# Side-chain replacements in a minibinder against a MarR family regulator

The target is a MarR family transcriptional regulator from Serinibacter arcticus.

Target sequence: MSDVADLAARGAWKQTESLTLLREVMGLESGVRAHLASATGLSETEVQALEHLSRRPIGPAEIARLLDVSTAASTGIVDRLEAKGHVERRPHGRDRRRTEVVLTDSARREVVSHLGAMFRSIAEVDASLTEEERVVVVRFLRGAITAAEAAS

Starting binder sequence: MDEVIEEVKEIIREAGNLLEFSEEVQDSIISIVVDILKEAEENGEDEEEAFIEALYIAAPLLYGFL

Computed backbone of the complex, before any changes:
């Protein structure tokens, strides 16, 4: 009888609701990305490009590198995003012969329209916690983050 | 409302720096959220509710692609 089996027999290894729900929440992240892609009519690769662009302007060559695609594929992705009004091309600040790609304010507002209700609902749930309940939730979540960071 | 706007700007700057957003992108996010706050002020909306709404707008802009 292994140590794992012994721990399970004594209740140290339980399939508790909190562990099940944590796993479900972690799985929902990919579902949120897929939802955003579906709602905006974008491919997963196009959403990945927007993820990088959401933080800073980047050039088509860097987009190709970050997405691990050819420069031709990167240009096609940018063309499709530009056609939908999600990005714009502009001259690079240090080399005017090169271009960089920027996320439009319209794209940012569209993200809010698709995800804002979810963030509001989550914030309302958090606000409903008593101080005592919040301490317990924070302890659990911080422990989970620490464990996940150790495995990566 | 001016105090609310400055507090929201500080929150966005801090989060943006931590998440390695460029200053330009932080400015764009701030502009969107500030426009919403100024519109709330023009409509006579409650400052506490406007502050909360501003954070709900900022959150998906900062964390939506995580």
């Amino acid at each position: 009888m292994s140590d794992v089996a012994d721990l399970a027999a004594r209740g140290a290894w339980k399939q508790t609701e909190s562990l099940t729900l944590l796993r479900e929440v972690m799985g929902l992240e990919s579902g949120v990305r897929a939802h955003l892609a579906s709602a905006t009519g974008l491919s997963e690769t196009e959403v990945q490009a927007l993820e990088h662009l959401s933080r800073r302007p980047i050039g088509p060559a860097e987009i190709a590198r970050l997405l691990d695609v050819s420069t031709a594929a990167s240009t096609g992705i940018v063309d499709r995003l530009e056609a939908k009004g999600h990005v714009e091309r502009r001259p690079h600040g240090r080399d005017r012969r090169r271009t960089e790609v920027v996320l439009t304010d319209s794209a940012r507002r569209e993200v809010v329209s698709h995800l804002g209700a979810m963030f509001r609902s989550i914030a309302e749930v958090d606000a409903s916690l008593t101080e005592e309940e919040r301490v317990v939730v924070v302890r659990f979540l911080r422990g989970a983050i620490t464990a996940a960071e150790a495995a990566s | 409302m001016d105090e609310v706007i400055e507090e929201v700007k500080e929150i966005i700057r801090e989060a943006g720096n931590l998440l390695e957003f460029s200053e330009e992108v932080q400015d764009s996010i701030i502009s969107i959220v500030v426009d919403i706050l100024k519109e709330a002020e023009e409509n006579g909306e409650d400052e506490e509710e406007a502050f909360i709404e501003a954070l709900y707008i900022a959150a998906p802009l900062l964390y939506g692609f995580l």

All structures and changes in binding described here are predicted by computation, and none is measured.

1. Glutamate in place of the binder's Phe65 is computed to be unfavorable. In the starting design, which serves as the template, this loop residue rests against the target's Leu36, Leu50, Glu51, Ser54 and Val111. The candidate has no reliable pose, plausibly because a carboxylate suits neither the nonpolar side chains nor the nearby acid.

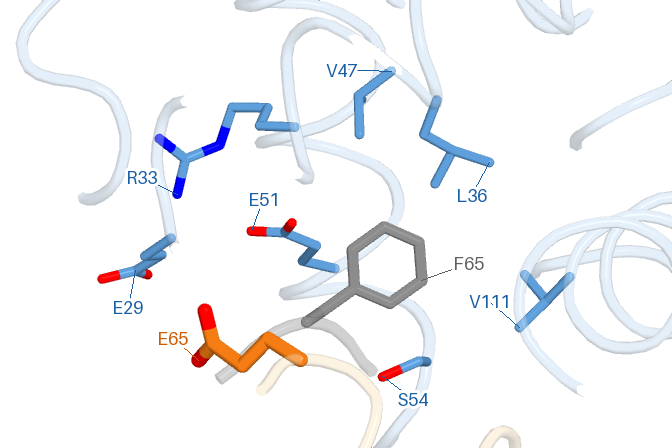
Glutamate in place of Phe65 near target Leu36, Glu51 and Val111, with the old side chain gray, the new one orange and target residues blue. In every panel, a dashed line is a polar contact in that particular model; a bond that most other predictions lack is treated as absent in the text.

2. Leucine in place of Val4 is computed to be neutral. Neither side chain at this first-helix position keeps contact with the target, and the template stands.

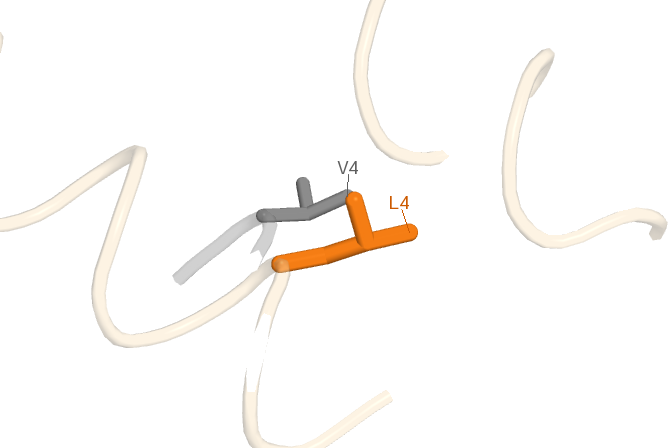
Leucine in place of Val4, with no target residue near enough to draw.

3. Phenylalanine in place of Leu19, alanine in place of Glu20 and leucine in place of Tyr56 together make little computed difference. Positions 19 and 20 only graze target Arg55, before and after. In the third helix, Leu56 keeps the tyrosine's contact with target Arg120 but not with Ala123. The replacements are not retained.

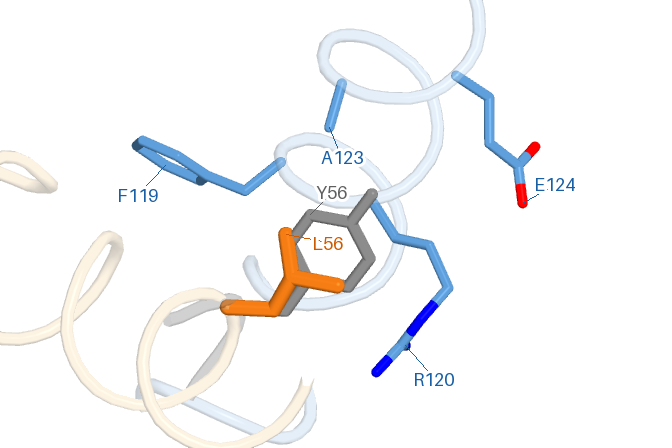
Leucine in place of Tyr56, beside target Arg120 and Ala123.

4. A candidate with glycine in place of Ala59, arginine in place of Pro60 and leucine in place of Phe65 is computed to be strongly unfavorable. It cannot be placed with confidence. In the template, Ala59 and Pro60 meet target Phe119, and Pro60 also meets Val112. Charge on this nonpolar surface may be costly, although the other replacements could contribute.

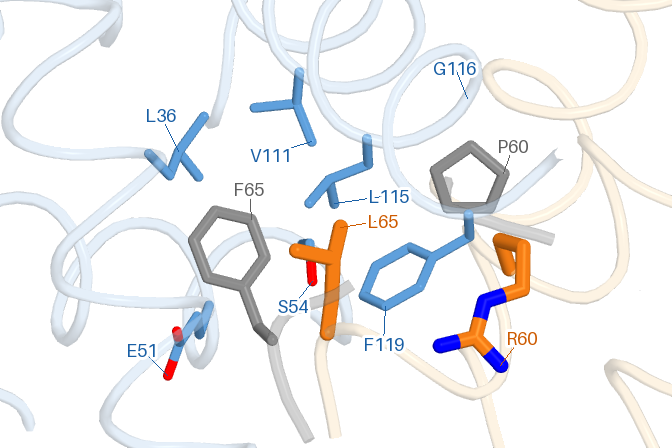
Leucine in place of Phe65 and arginine in place of Pro60, with target Leu36, Val111, Leu115 and Phe119.

5. Alanine in place of Val25 is computed to be favorable, and this candidate becomes the template. The valine, in the second helix, lies against target Arg55 and Arg56, whereas alanine touches only Arg55. Binder Ser28 and Ile29 now reach target Arg108, which suggests that the smaller side chain lets the helix settle closer.

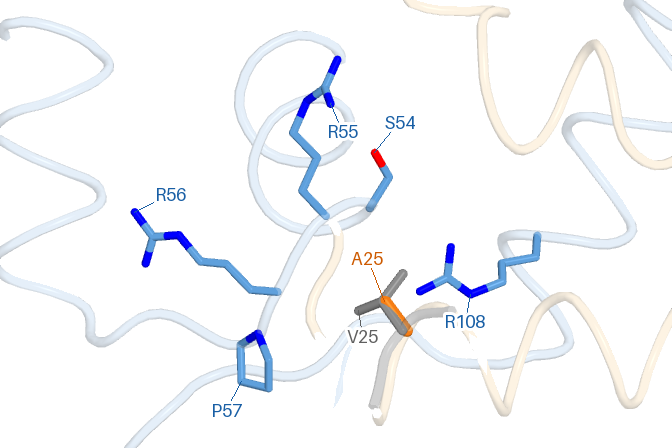
Alanine in place of Val25, among target Arg55, Arg56 and Arg108.

6. Combining tyrosine in place of Phe21, valine in place of Ser28 and tyrosine in place of Phe65 is computed to be unfavorable. Tyr21 still meets target Ser54 and Arg55, Val28 still meets Arg108, and Tyr65 adds Leu50 to its partners. Binder Ala25, however, loses target Arg55. Burying new hydroxyl groups or crowding the second helix might be responsible.

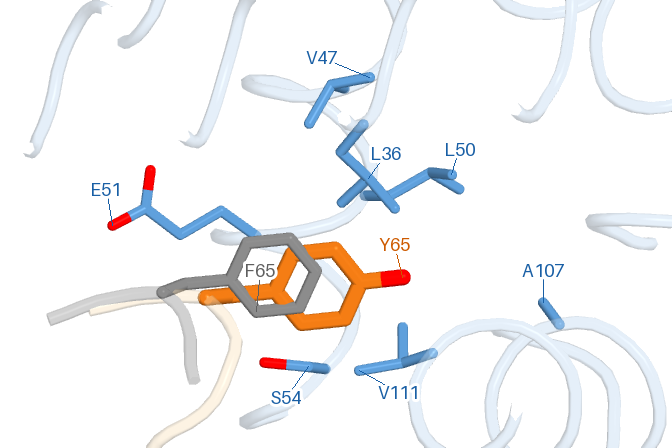
Tyrosine in place of Phe65, with target Leu36, Val47, Leu50 and Val111.

7. With valine in place of Ile32 and isoleucine in place of Phe65, computed binding is essentially unchanged, and the template is kept. Val32, in the second helix, trades target Arg109 for Asp105 while holding Arg108. Ile65 touches only target Glu51, but binder Leu61 gains Val111. The aromatic ring thus appears dispensable in this combination.

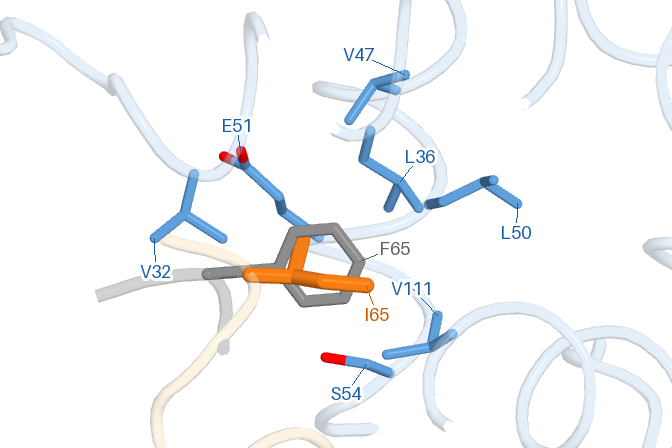
Isoleucine in place of Phe65, near target Leu36, Glu51 and Val111.

8. Tryptophan in place of Tyr56, leucine in place of Ala59 and isoleucine in place of Tyr63 are jointly computed to be unfavorable. All the new third-helix side chains lie on target Phe119, and Trp56 keeps Ala123 but gives up Arg120. Gathering more bulk around Phe119 does not help here, though the contacts leave the cause unclear.

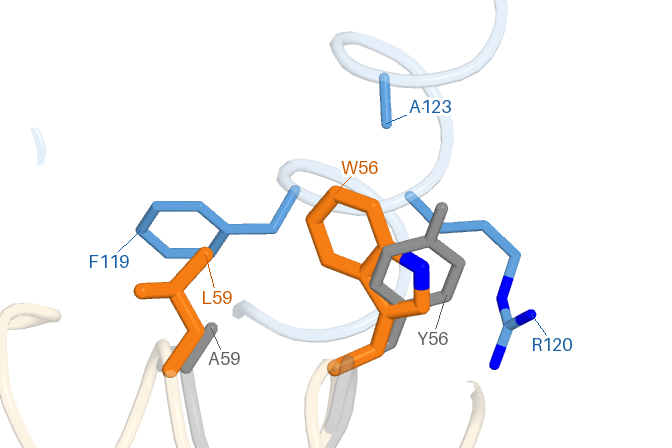
Tryptophan in place of Tyr56 and leucine in place of Ala59, with target Phe119, Arg120 and Ala123.

9. Aspartate in place of Glu20, phenylalanine in place of Glu24 and glutamine in place of Ala25 are computed to be highly unfavorable together. No dependable pose emerges. Phenylalanine cannot reproduce the salt bridge from binder Glu24 to target Arg90, and glutamine restores bulk beside target Arg55, so either may matter.

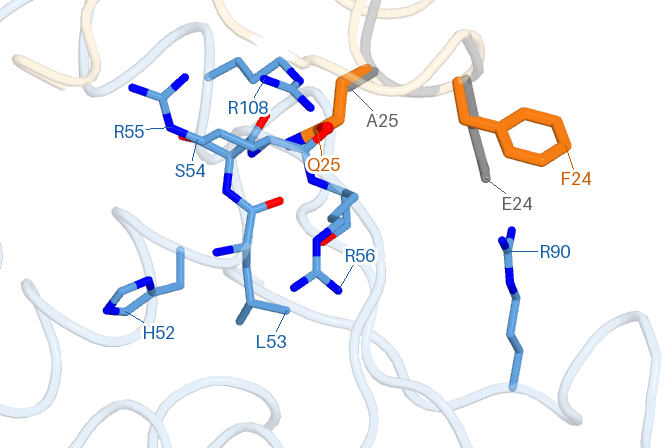
Phenylalanine in place of Glu24 and glutamine in place of Ala25, laid onto the template's pose near target Arg55, Arg56 and Arg90.

10. The pairing of glutamine in place of Ser22 and tyrosine in place of Leu61 is computed to be very unfavorable. The template's Ser22, in a loop, hydrogen-bonds to the backbone of target Arg55 and touches Arg56, while Leu61, in the third helix, lies against Arg108 and Val112. Larger side chains may fit these sites poorly, but the pose is too uncertain to tell.

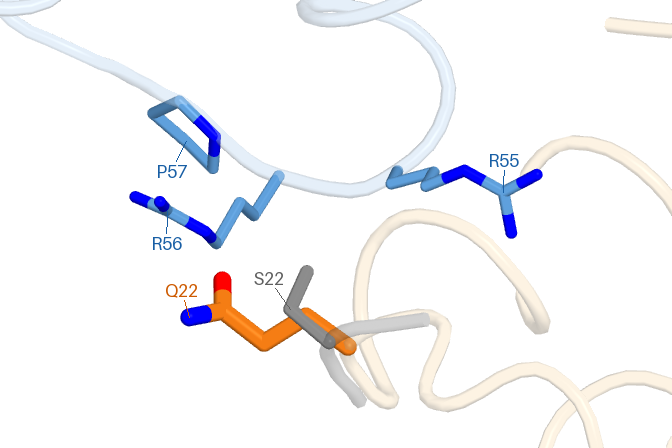
Glutamine in place of Ser22, beside target Arg55, Arg56 and Pro57.

11. Threonine in place of Ile32, tyrosine in place of Asp35 and lysine in place of Glu53 give a change computed to be unfavorable. Thr32 preserves contact with target Arg108 and Arg109, but Tyr35 merely leans on Arg109 where aspartate formed a salt bridge. Lys53 loses the glutamate's faint contact with target Arg120. Removing acids that face arginines is a likely cost.

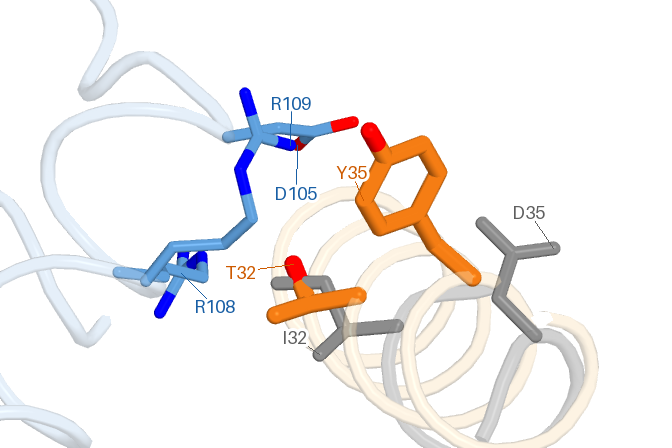
Threonine in place of Ile32 and tyrosine in place of Asp35, with target Asp105, Arg108 and Arg109.

12. Phenylalanine in place of Leu61 is computed to be unfavorable. The ring keeps the leucine's target partners, Arg108 and Val112, but the binder's tail rearranges: Phe65 leaves target Leu36 and Glu51, while Leu66 reaches Leu50, Glu51 and Val111. This exchange does not itself explain the result; the ring may simply fit less well than leucine.

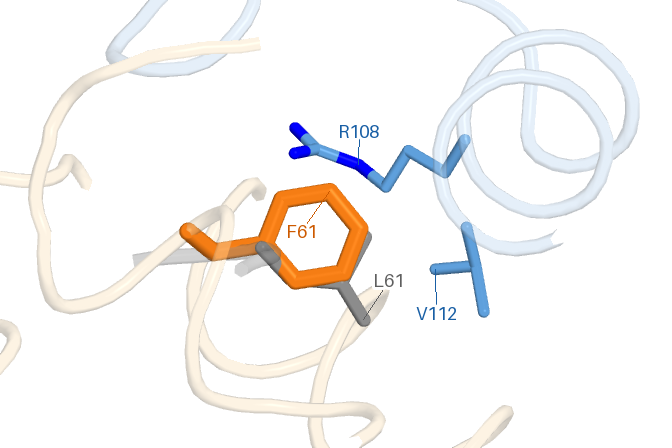
Phenylalanine in place of Leu61, against target Arg108 and Val112.

13. Together, tyrosine in place of Ala25 and proline in place of Leu61 are computed to be unfavorable. The candidate's position on the target is unresolved. Tyrosine may crowd target Arg55, while proline could distort the third helix and forfeit the leucine's packing on target Arg108 and Val112.

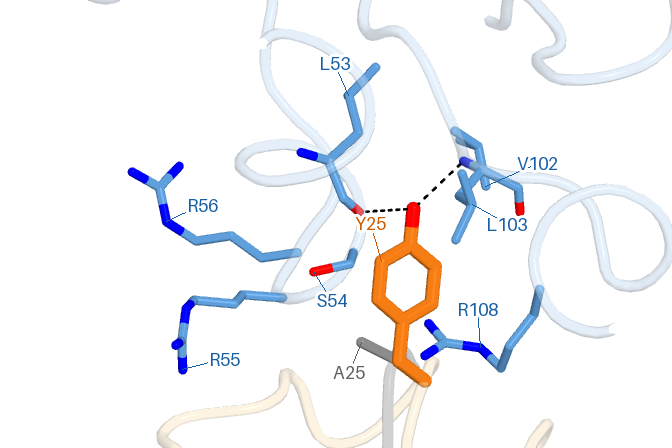
Tyrosine in place of Ala25, near target Arg55, Arg56 and Arg108.

14. For methionine in place of Ser28, valine in place of Ile29 and aspartate in place of Phe65, the change is computed to be markedly unfavorable. No trustworthy pose is found. The first two replacements alter residues lying on target Arg108. The third brings an acid to the largely nonpolar patch around target Leu36 and Val111, where glutamate alone was unfavorable.

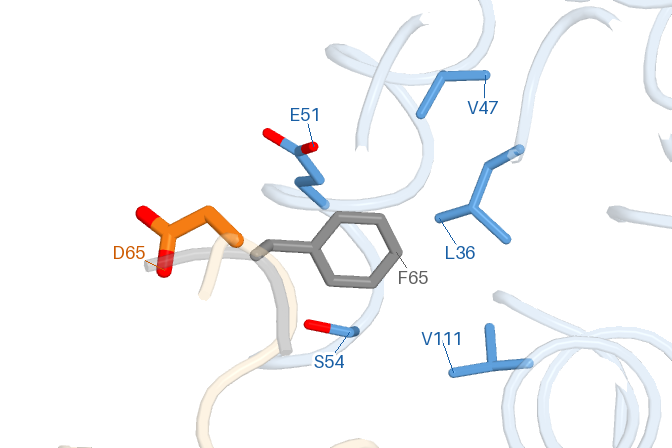
Aspartate in place of Phe65, with target Leu36, Glu51 and Val111.

15. Arginine in place of Ser31 with leucine in place of Pro60 is computed to be favorable, and both enter the template. Arg31, in the second helix, forms a salt bridge with target Asp105, where serine had no lasting contact. Leu60 adds target Leu115 to the proline's Phe119. In the tail, Phe65 exchanges target Leu36 and Glu51 for Met118, and Leu66 gains Glu51 and Val111. Both the charge pairing and the fuller nonpolar packing could contribute.

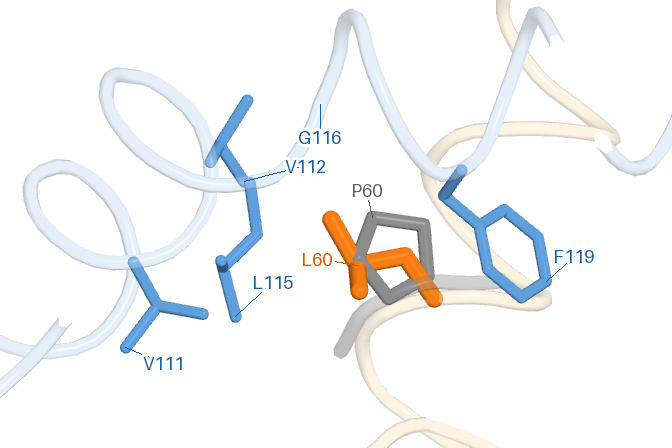
Leucine in place of Pro60, with target Val112, Leu115 and Phe119.

16. Glycine in place of Asp2, valine in place of Ile32 and alanine in place of Ile57 are together computed to be favorable, and all are carried forward. Position 2 stays clear of the target. Val32 trades target Arg108 for Asp105 and keeps Arg109, while Ala57 still touches Val112. Binder Leu60 and Leu61 gain target Val111, and Glu49 takes over from Glu53 in pairing with target Arg120, although Phe65 loses Met118 and Leu66 loses Val111. The smaller side chains may allow the helices to seat more snugly.

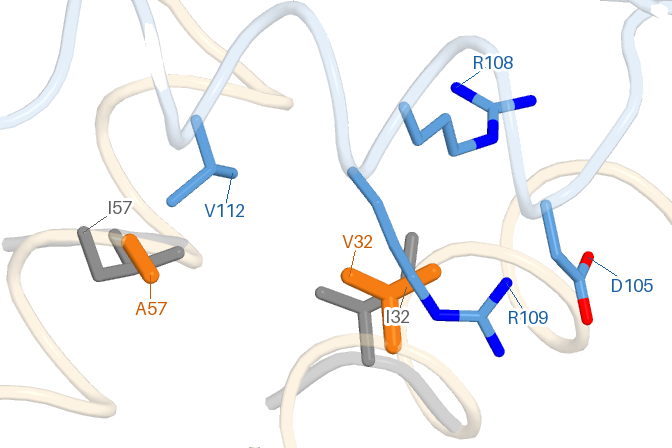
Valine in place of Ile32 and alanine in place of Ile57, with target Asp105, Arg108, Arg109 and Val112.

17. Valine in place of Ile12 has no appreciable computed effect. This first-helix position makes no steady contact with the target in either form, and isoleucine is retained.

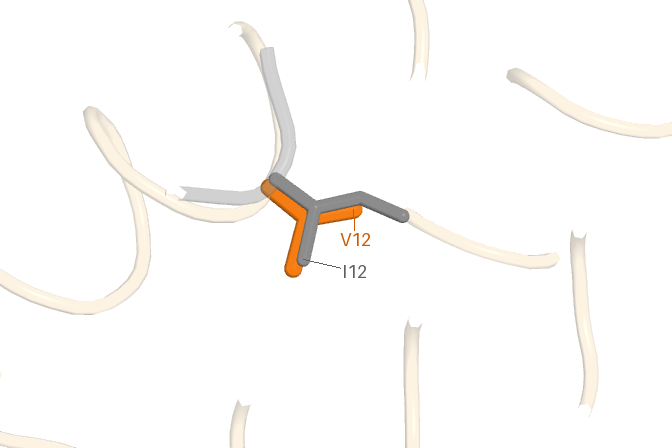
Valine in place of Ile12, with no target residue within drawing range.

18. A candidate carrying methionine in place of Arg31, alanine in place of Phe65 and phenylalanine in place of Leu66 is computed to be unfavorable. Ala65 loses the target, but Phe66 occupies much the same patch, meeting target Leu36, Leu50, Glu51, Val111 and Leu115. Met31 only brushes target Asp105, and binder Tyr56 loses target Glu124. The relocated ring apparently cannot offset these losses, which include the salt bridge at position 31.

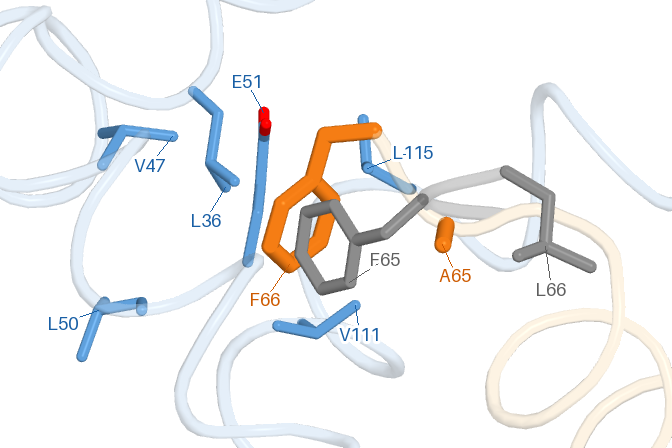
Phenylalanine in place of Leu66 and alanine in place of Phe65, with the old binder laid onto the new pose near target Leu36, Leu50 and Val111.

19. Isoleucine in place of Ala25, methionine in place of Ile29 and glutamate in place of Asp35 are computed to be unfavorable as a set. Glu35 preserves the salt bridge to target Arg109, but Ile25 shifts from Arg55 to Arg56 and Met29 scarcely reaches Arg108. Binder Leu19 and Ser22 lose backbone hydrogen bonds to target Arg55, and Phe21 loses Ser54, although Val32 gains Arg108 and Leu66 gains Leu115. Bulk at position 25 may pry the preceding loop away.

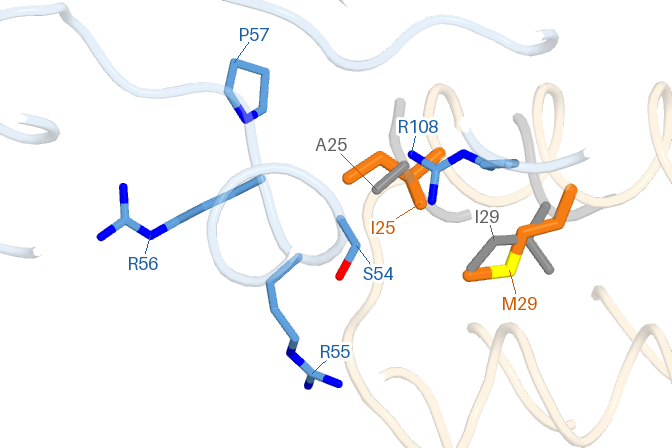
Isoleucine in place of Ala25 and methionine in place of Ile29, with target Arg55, Arg56 and Arg108.

The best design is candidate 16, which differs from the start at Gly2, Ala25, Arg31, Val32, Ala57 and Leu60. It is computed to be far more favorable than the starting design, with a confidently predicted interface.

Final binder sequence: MGEVIEEVKEIIREAGNLLEFSEEAQDSIIRVVVDILKEAEENGEDEEEAFIEALYAAALLLYGFL

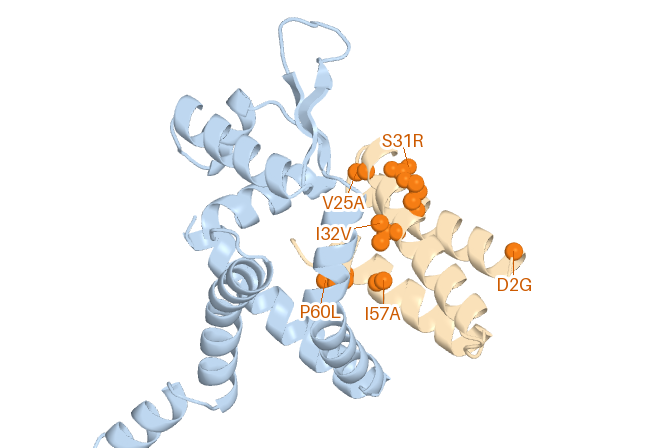
The final complex, with the target pale blue, the binder pale orange and side chains that differ from the start as orange spheres.

The predictions favor a binder that covers the target's Val111, Val112, Leu115 and Phe119 with aliphatic side chains: leucine at 60 and 61, flanked by alanine at 57 and 59. Tyr56 extends this face toward target Ala123, and a nonpolar residue at 65 suits the patch around target Leu36. Around this core they favor complementary charges, with binder Glu24, Asp35 and Glu49 facing target Arg90, Arg109 and Arg120, and binder Arg31 facing target Asp105.

They also favor a close approach to target Arg55, with alanine at 25 and hydrogen bonds from binder Leu19 and Ser22, while Ser28, Ile29 and Val32 line the target helix bearing Asp105, Arg108 and Arg109. They disfavor acids at 65, an aromatic ring at 61 and bulk at 25. Arginine at 60 and the removal of salt bridges also appear best avoided, though these were tested only alongside other replacements.